Side-chain replacements in a minibinder for immunoglobulin superfamily member 5

The target is the Ig-like V-type domain of human immunoglobulin superfamily member 5.

Target sequence: NEVIEGPQNARVLKGSQARFNCTVSQGWKLIMWALSDMVVLSVRPMEPIITNDRFTSQRYDQGGNFTSEMIIHNVEPSDSGNIRCSLQNSRLHGSAYLTVQ

Starting binder sequence: MSKKELKRLNRKKQKKIGREVLEIFRKNRLDPDYLRLAEALFEAMDSDEMVEEFARYVEAVAKEVPPKVARQLRRKAREIKALL

Structure prediction before any mutation:
């Protein structure tokens, strides 16, 4: 259970959507998405836990691997910062930077 | 006490503190979605990294709640991190 491919940096316009993908190996129990080191969305195999209606997620199965997509709606300049996806019990994580202009 | 035994004891204390945090959420009728994520992170609390994630989340929620509740949450976050 590790991050195989993390999110990539994004530059997006204020008011639009930002999308980040995180692909993880089998056996994962919890995926956590953090914006500036604050978890804003978590994903369990059965269903996501969404704590803010500006954040949604989609899932894609890729030959036994799982890809979680976090979508940030109506982005604001204050959303600019580090994007991190991480797994329970893994020190490995994916990181990217969001720039909202 | 061995380092392994101390870690197990501290984890038990951390889980007790975590349960107290969840009770603060419930007693103060905080946003149910905030509680659901707190519960998910608490259930996943089996490593120092997850304790840190739980504490960061609690600190973030503290910014969104009335000052009296915020102080309680920040105190709990300090207590749980002190056992790392």
């Amino acid at each position: 259970n590790e991050v195989i491919e993390g999110p990539q940096n994004a530059r997006v316009l204020k008011g639009s959507q930002a999308r980040f993908n995180c692909t993880v190996s089998q056996g994962w129990k919890l995926i956590m998405w953090a914006l500036s080191d604050m978890v804003v969305l978590s994903v369990r195999p059965m269903e996501p836990i969404i704590t803010n209606d500006r954040f949604t997620s989609q899932r894609y199965d890729q030959g036994g691997n799982f890809t979680s997509e976090m979508i940030i709606h109506n982005v604001e300049p204050s959303d600019s910062g580090n994007i991190r996806c991480s797994l329970q019990n893994s020190r490995l994580h994916g990181s990217a930077y969001l720039t909202v202009q | 006490m061995s380092k392994k035994e101390l870690k197990r004891l501290n984890r038990k204390k951390q889980k007790k503190i975590g349960r107290e945090v969840l009770e603060i959420f419930r007693k103060n009728r905080l946003d149910p979605d905030y509680l659901r994520l707190a519960e998910a992170l608490f259930e996943a609390m089996d490593s120092d990294e997850m304790v840190e994630e739980f504490a960061r989340y609690v600190e973030a929620v503290a910014k969104e709640v009335p000052p009296k509740v915020a102080r309680q949450l920040r105190r709990k976050a300090r207590e749980i991190k002190a056992l790392l």

All structures and binding effects described here are predicted by computation, not measured in a laboratory.

Round 1. For the L37S variant, altered in the binder's second helix, predicted affinity falls relative to the starting design, which serves as the template. Neither sequence yields a reliable model of the complex, so no contact explains the cost of trading leucine for a small polar residue.

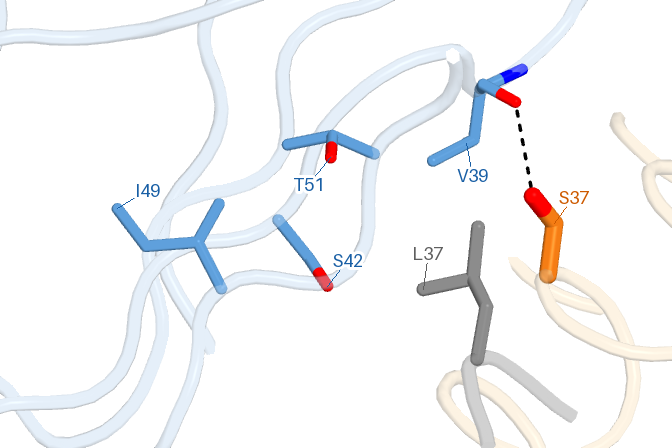
L37S, with the old side chain in gray, the new one in orange, and target residues Val39, Ser42, Ile49 and Thr51 in blue. Each close-up shows one of several predicted models, with close polar atoms joined by dashes; the discussion ignores those that don't recur across predictions.

Round 2. Once A40L is in the second helix, affinity is expected to be lower. Leucine adds considerable nonpolar bulk, but the binder's placement is uncertain with either residue, so crowding is only a possibility. Ala40 stays.

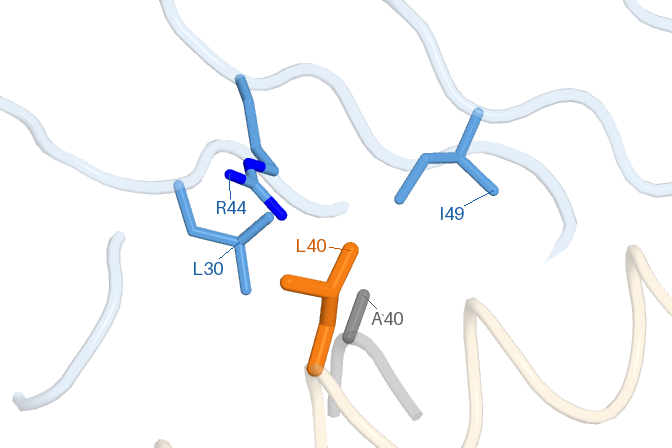
A40L beside target residues Leu30, Arg44 and Ile49.

Round 3. The Y57H variant's affinity is estimated to be lower than that of the template. This replacement puts a smaller, more polar ring in the third helix. There are no dependable contacts to compare, and Tyr57 is kept.

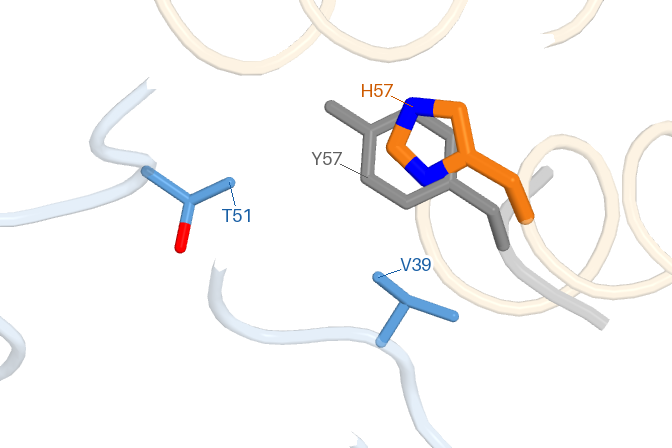
Y57H with Val39 and Thr51 of the target.

Round 4. For the L37F variant, modelled affinity drops below the template's. Phenylalanine keeps this second-helix position hydrophobic while enlarging it, and the binding arrangement remains unresolved. The replacement is set aside.

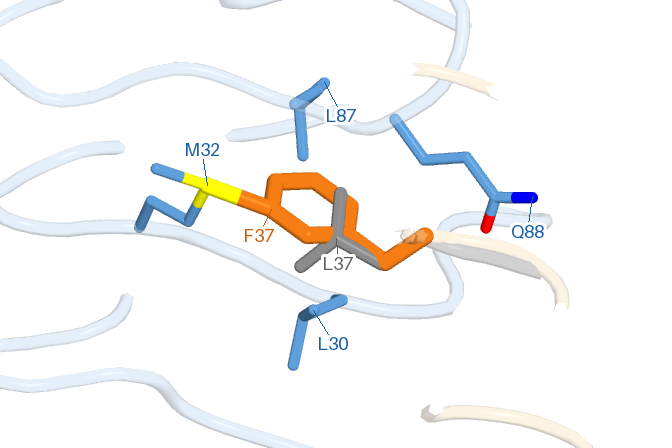
L37F, with the old binder laid onto the new pose, near target residues Leu30, Met32, Leu87 and Gln88.

Round 5. With Y57R in the sequence, affinity is predicted to be lower. A flexible, positively charged chain takes the place of the aromatic ring in the third helix. Neither version docks convincingly, leaving the cause open and the template unchanged.

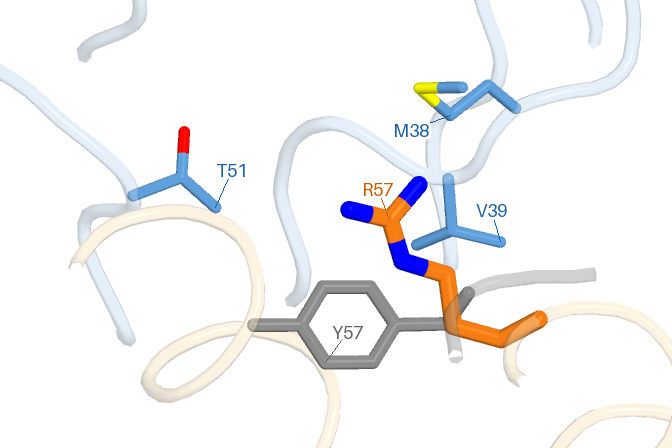
Y57R alongside target residues Met38, Val39 and Thr51.

Round 6. The R56H variant's affinity is computed to be lower than the template's. Histidine shortens this third-helix side chain and largely removes its charge, but without a trustworthy complex neither change can be tied to a contact. Arg56 remains.

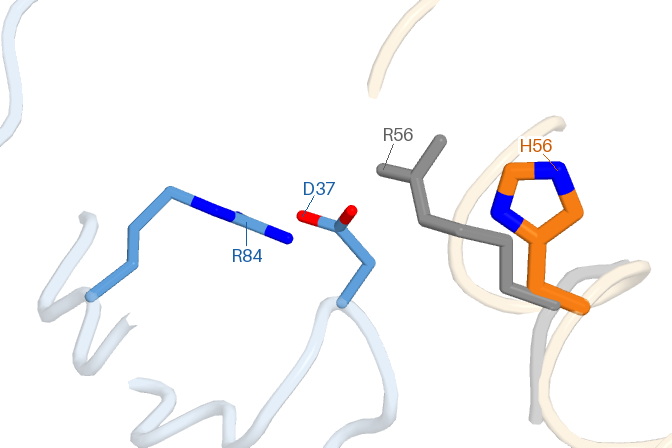
R56H with the target's Asp37 and Arg84.

Round 7. For the L37Q variant, predicted affinity rises sharply. The binder, previously without a settled placement, now has one: Gln37 in its second helix rests against target Val39 and Thr51 and forms a hydrogen bond with target Ser42. Glutamine probably suits the site by combining reach with a polar tip, since serine is shorter and the leucine and phenylalanine side chains cannot make that bond. This variant becomes the template.

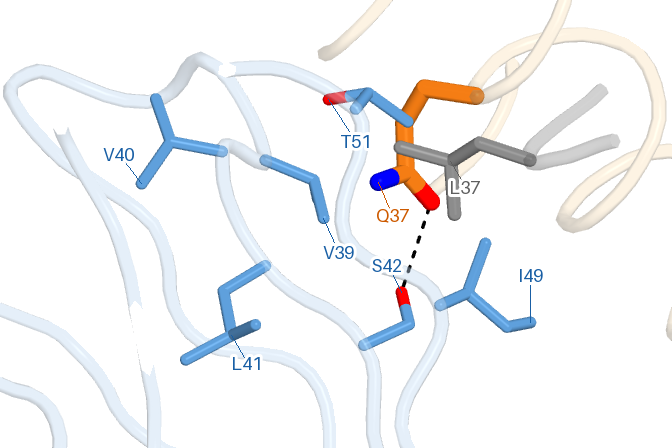
L37Q among target residues Val39, Val40, Leu41, Ser42, Ile49 and Thr51.

Round 8. Once Y57K is in the third helix, affinity is expected to be much lower. The template's Tyr57 lies against target Met38 and Val39, whereas the lysine variant cannot be placed reliably. Together with the histidine and arginine results, this suggests that the nonpolar patch prefers a broad, uncharged ring. Tyr57 is retained.

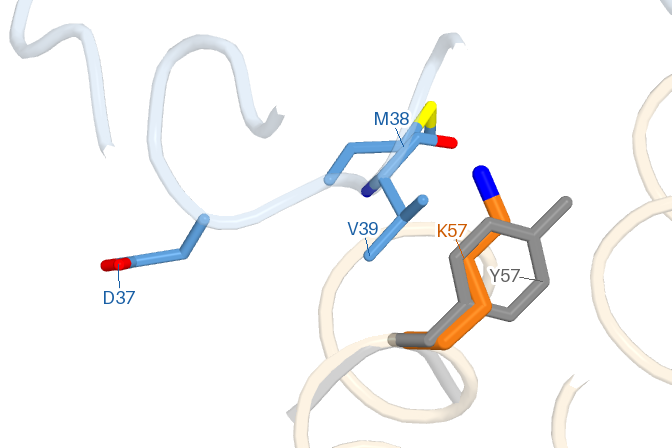
The Y57K variant laid onto the template's pose, with target residues Asp37, Met38 and Val39.

Round 9. The A40V variant's affinity is estimated to be higher than that of the template. In the second helix, Ala40 touches target Ile49, while valine meets target Leu30 and Ile50. Elsewhere, binder Asp46 and Ser47 gain hydrogen bonds to target Asn89, and binder Glu53 loses contact with target Val39. A modest increase in size seems to improve the fit, where leucine, tried on the earlier template, may add too much. Val40 is carried forward.

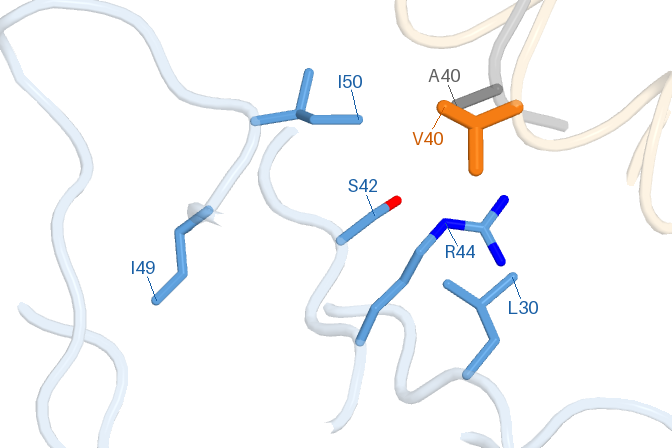
A40V with target residues Leu30, Ser42, Arg44, Ile49 and Ile50.

Round 10. For the A44I variant, computed affinity falls steeply. Ala44, in the second helix, makes a backbone hydrogen bond with target Gln88; isoleucine merely presses against that residue. Binder Asp46 also loses its hydrogen bonds to target Gln88 and Asn89. The branched side chain plausibly pushes these polar partners out of alignment, and the template keeps alanine.

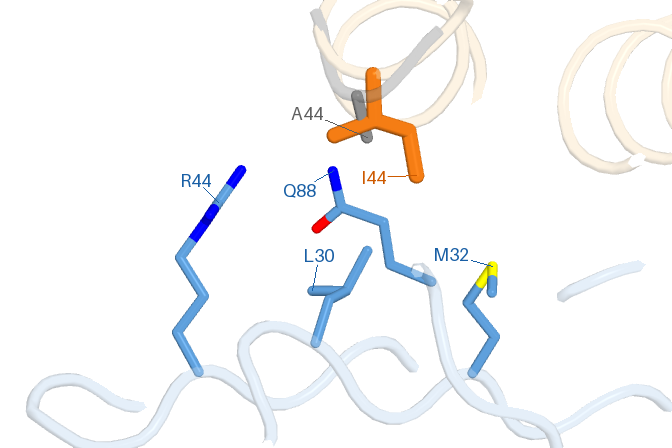
A44I near target residues Leu30, Met32, Arg44 and Gln88.

Round 11. With A60I in the third helix, affinity is predicted to be far lower. Ala60 sits against target Asp37 and Met38, and with isoleucine the complex becomes ill-defined. The helix may approach too closely here to admit much more than a methyl group. Ala60 stays.

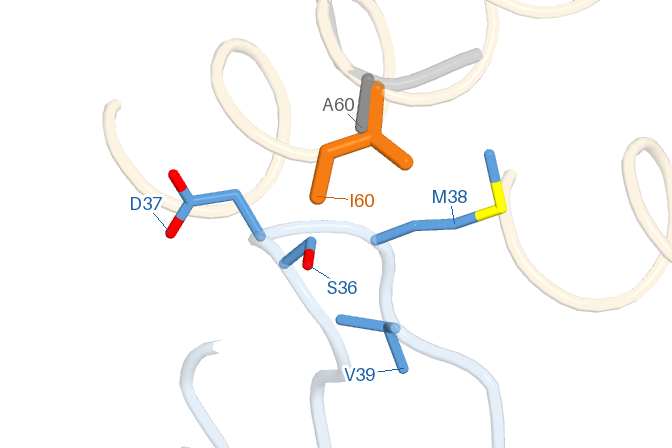
The A60I variant laid onto the template's pose, with target residues Ser36, Asp37, Met38 and Val39.

Round 12. The V40Y variant's affinity is estimated to be far below the template's. Valine's contacts with target Leu30 and Ile50 give way to an uncertain binding arrangement. The series at this second-helix position points to a limited space that valine fills and that leucine and tyrosine exceed. Valine is kept.

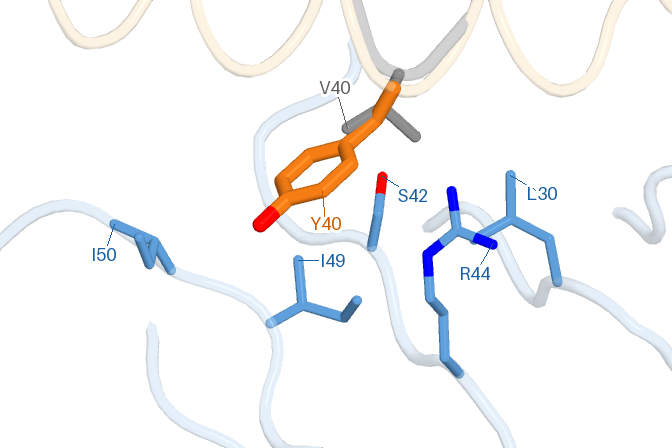
V40Y beside target residues Leu30, Ser42, Arg44, Ile49 and Ile50.

Round 13. For the M50H variant, modelled affinity drops greatly. Met50, in the third helix, nestles against target Met32 and Gln88, but no credible placement emerges with histidine. A flexible, nonpolar chain probably follows this surface better than a rigid, polar ring. The template is unchanged.

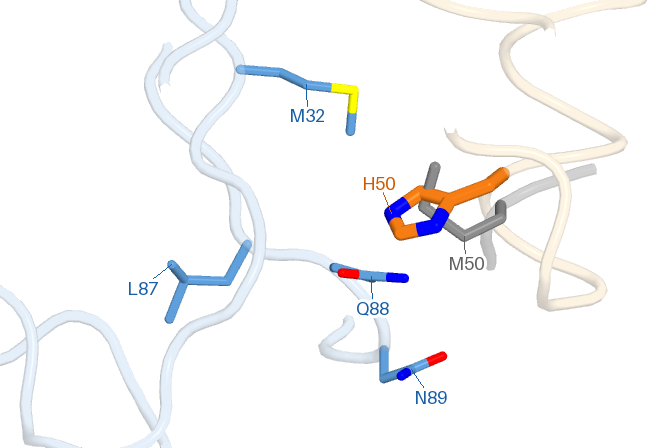
M50H with the target's Met32, Leu87, Gln88 and Asn89.

Round 14. Once E53M is in the third helix, affinity is expected to be much lower. Methionine preserves the contact with target Met32 but cannot form glutamate's salt bridge to target Arg84. Binder Glu49 also loses its packing and salt bridge with target Arg91. Nonpolar contact apparently cannot make up for the lost charge pairing, and Glu53 remains.

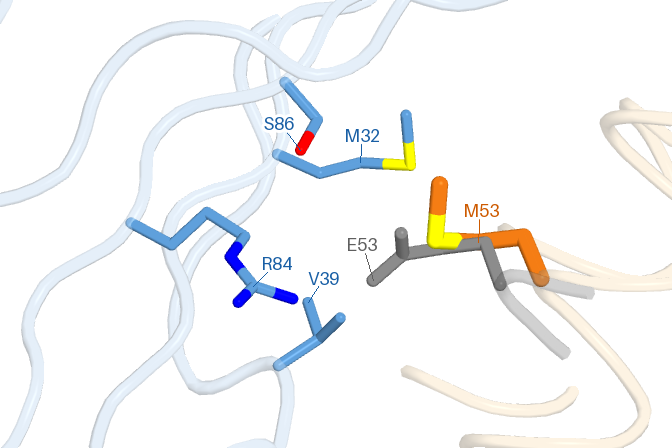
E53M near target residues Met32, Val39, Arg84 and Ser86.

Round 15. The R56D variant's affinity is computed to be far lower than that of the template. Arg56, in the third helix, lies against target Asp37 and near the similarly positive target Arg84. Reversing its charge might seem to relieve a repulsion, yet the variant has no dependable binding arrangement. Aspartate may be repelled by target Asp37 and, like histidine, lacks arginine's length and firm positive charge. Arg56 is retained.

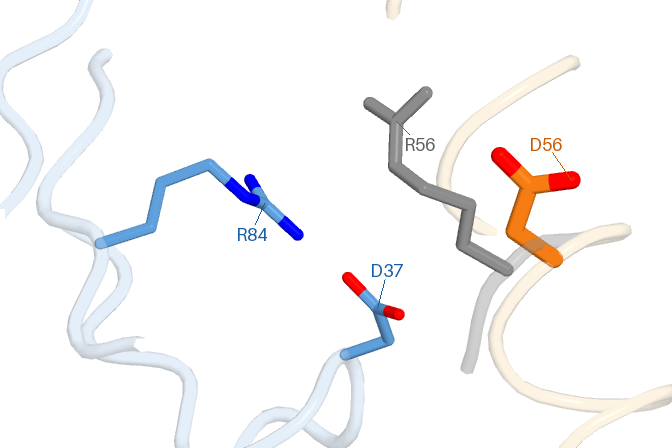
R56D alongside target residues Asp37 and Arg84.

Round 16. For the D33G variant, predicted affinity rises greatly. Asp33, in the second helix, leans on target Asn52, whereas glycine only grazes target Thr51. Binder Gln37 gains hydrogen bonds to target Thr51 and the backbone of target Ile49, although binder Arg36 comes near the like-charged target Arg44. Removing the side chain may let the helix settle so that Gln37 bonds more fully. The replacement is adopted.

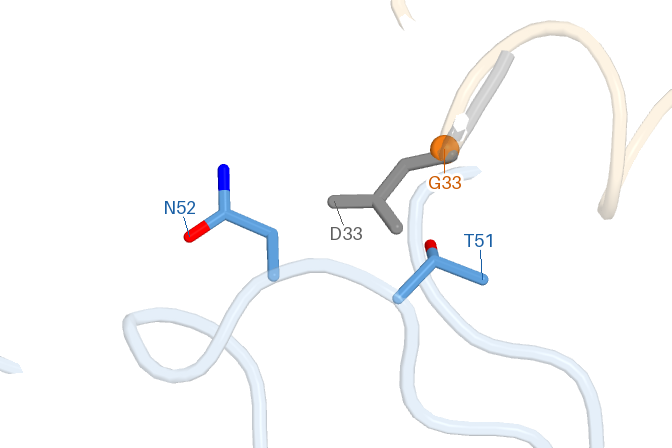
D33G with Thr51 and Asn52 of the target.

The design with the best predicted binding carries D33G, L37Q and A40V: MSKKELKRLNRKKQKKIGREVLEIFRKNRLDPGYLRQAEVLFEAMDSDEMVEEFARYVEAVAKEVPPKVARQLRRKAREIKALL

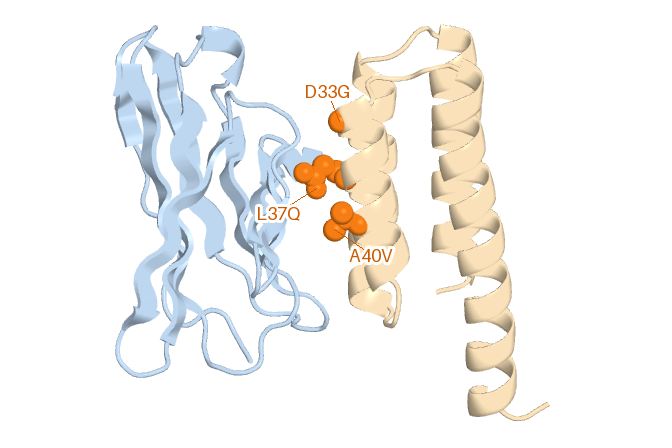
The whole final complex, with the target in pale blue, the binder in pale orange and the side chains that differ from the start as orange spheres.

On the binder's second helix, the predictions favor a long, neutral, polar side chain at position 37, where glutamine forms hydrogen bonds with target Ser42, Thr51 and the Ile49 backbone. Around it they favor compact residues: glycine at 33, valine at 40 against target Leu30 and Ile49, and alanine at 44 beside target Gln88. In the following loop, binder Asp46 and Ser47, though never varied, supply modelled hydrogen bonds to target Asn89.

On the third helix, the predictions favor covering the target's nonpolar strand residues, with flexible Met50 against target Met32, aromatic Tyr57 against target Met38 and Val39, and small Ala60 beside target Met38. They also favor keeping binder Glu53 and Arg56, although the salt bridge from Glu53 to target Arg84 does not appear in the final model. In that model, binder Glu43 and Glu49 pair with target Arg44 and Arg91, respectively.

The changes to avoid, according to the predictions, are large side chains at binder positions 40, 44 and 60, short or purely hydrophobic ones at 37, histidine at 50, basic residues at 57, and the loss or reversal of charge at 53 and 56.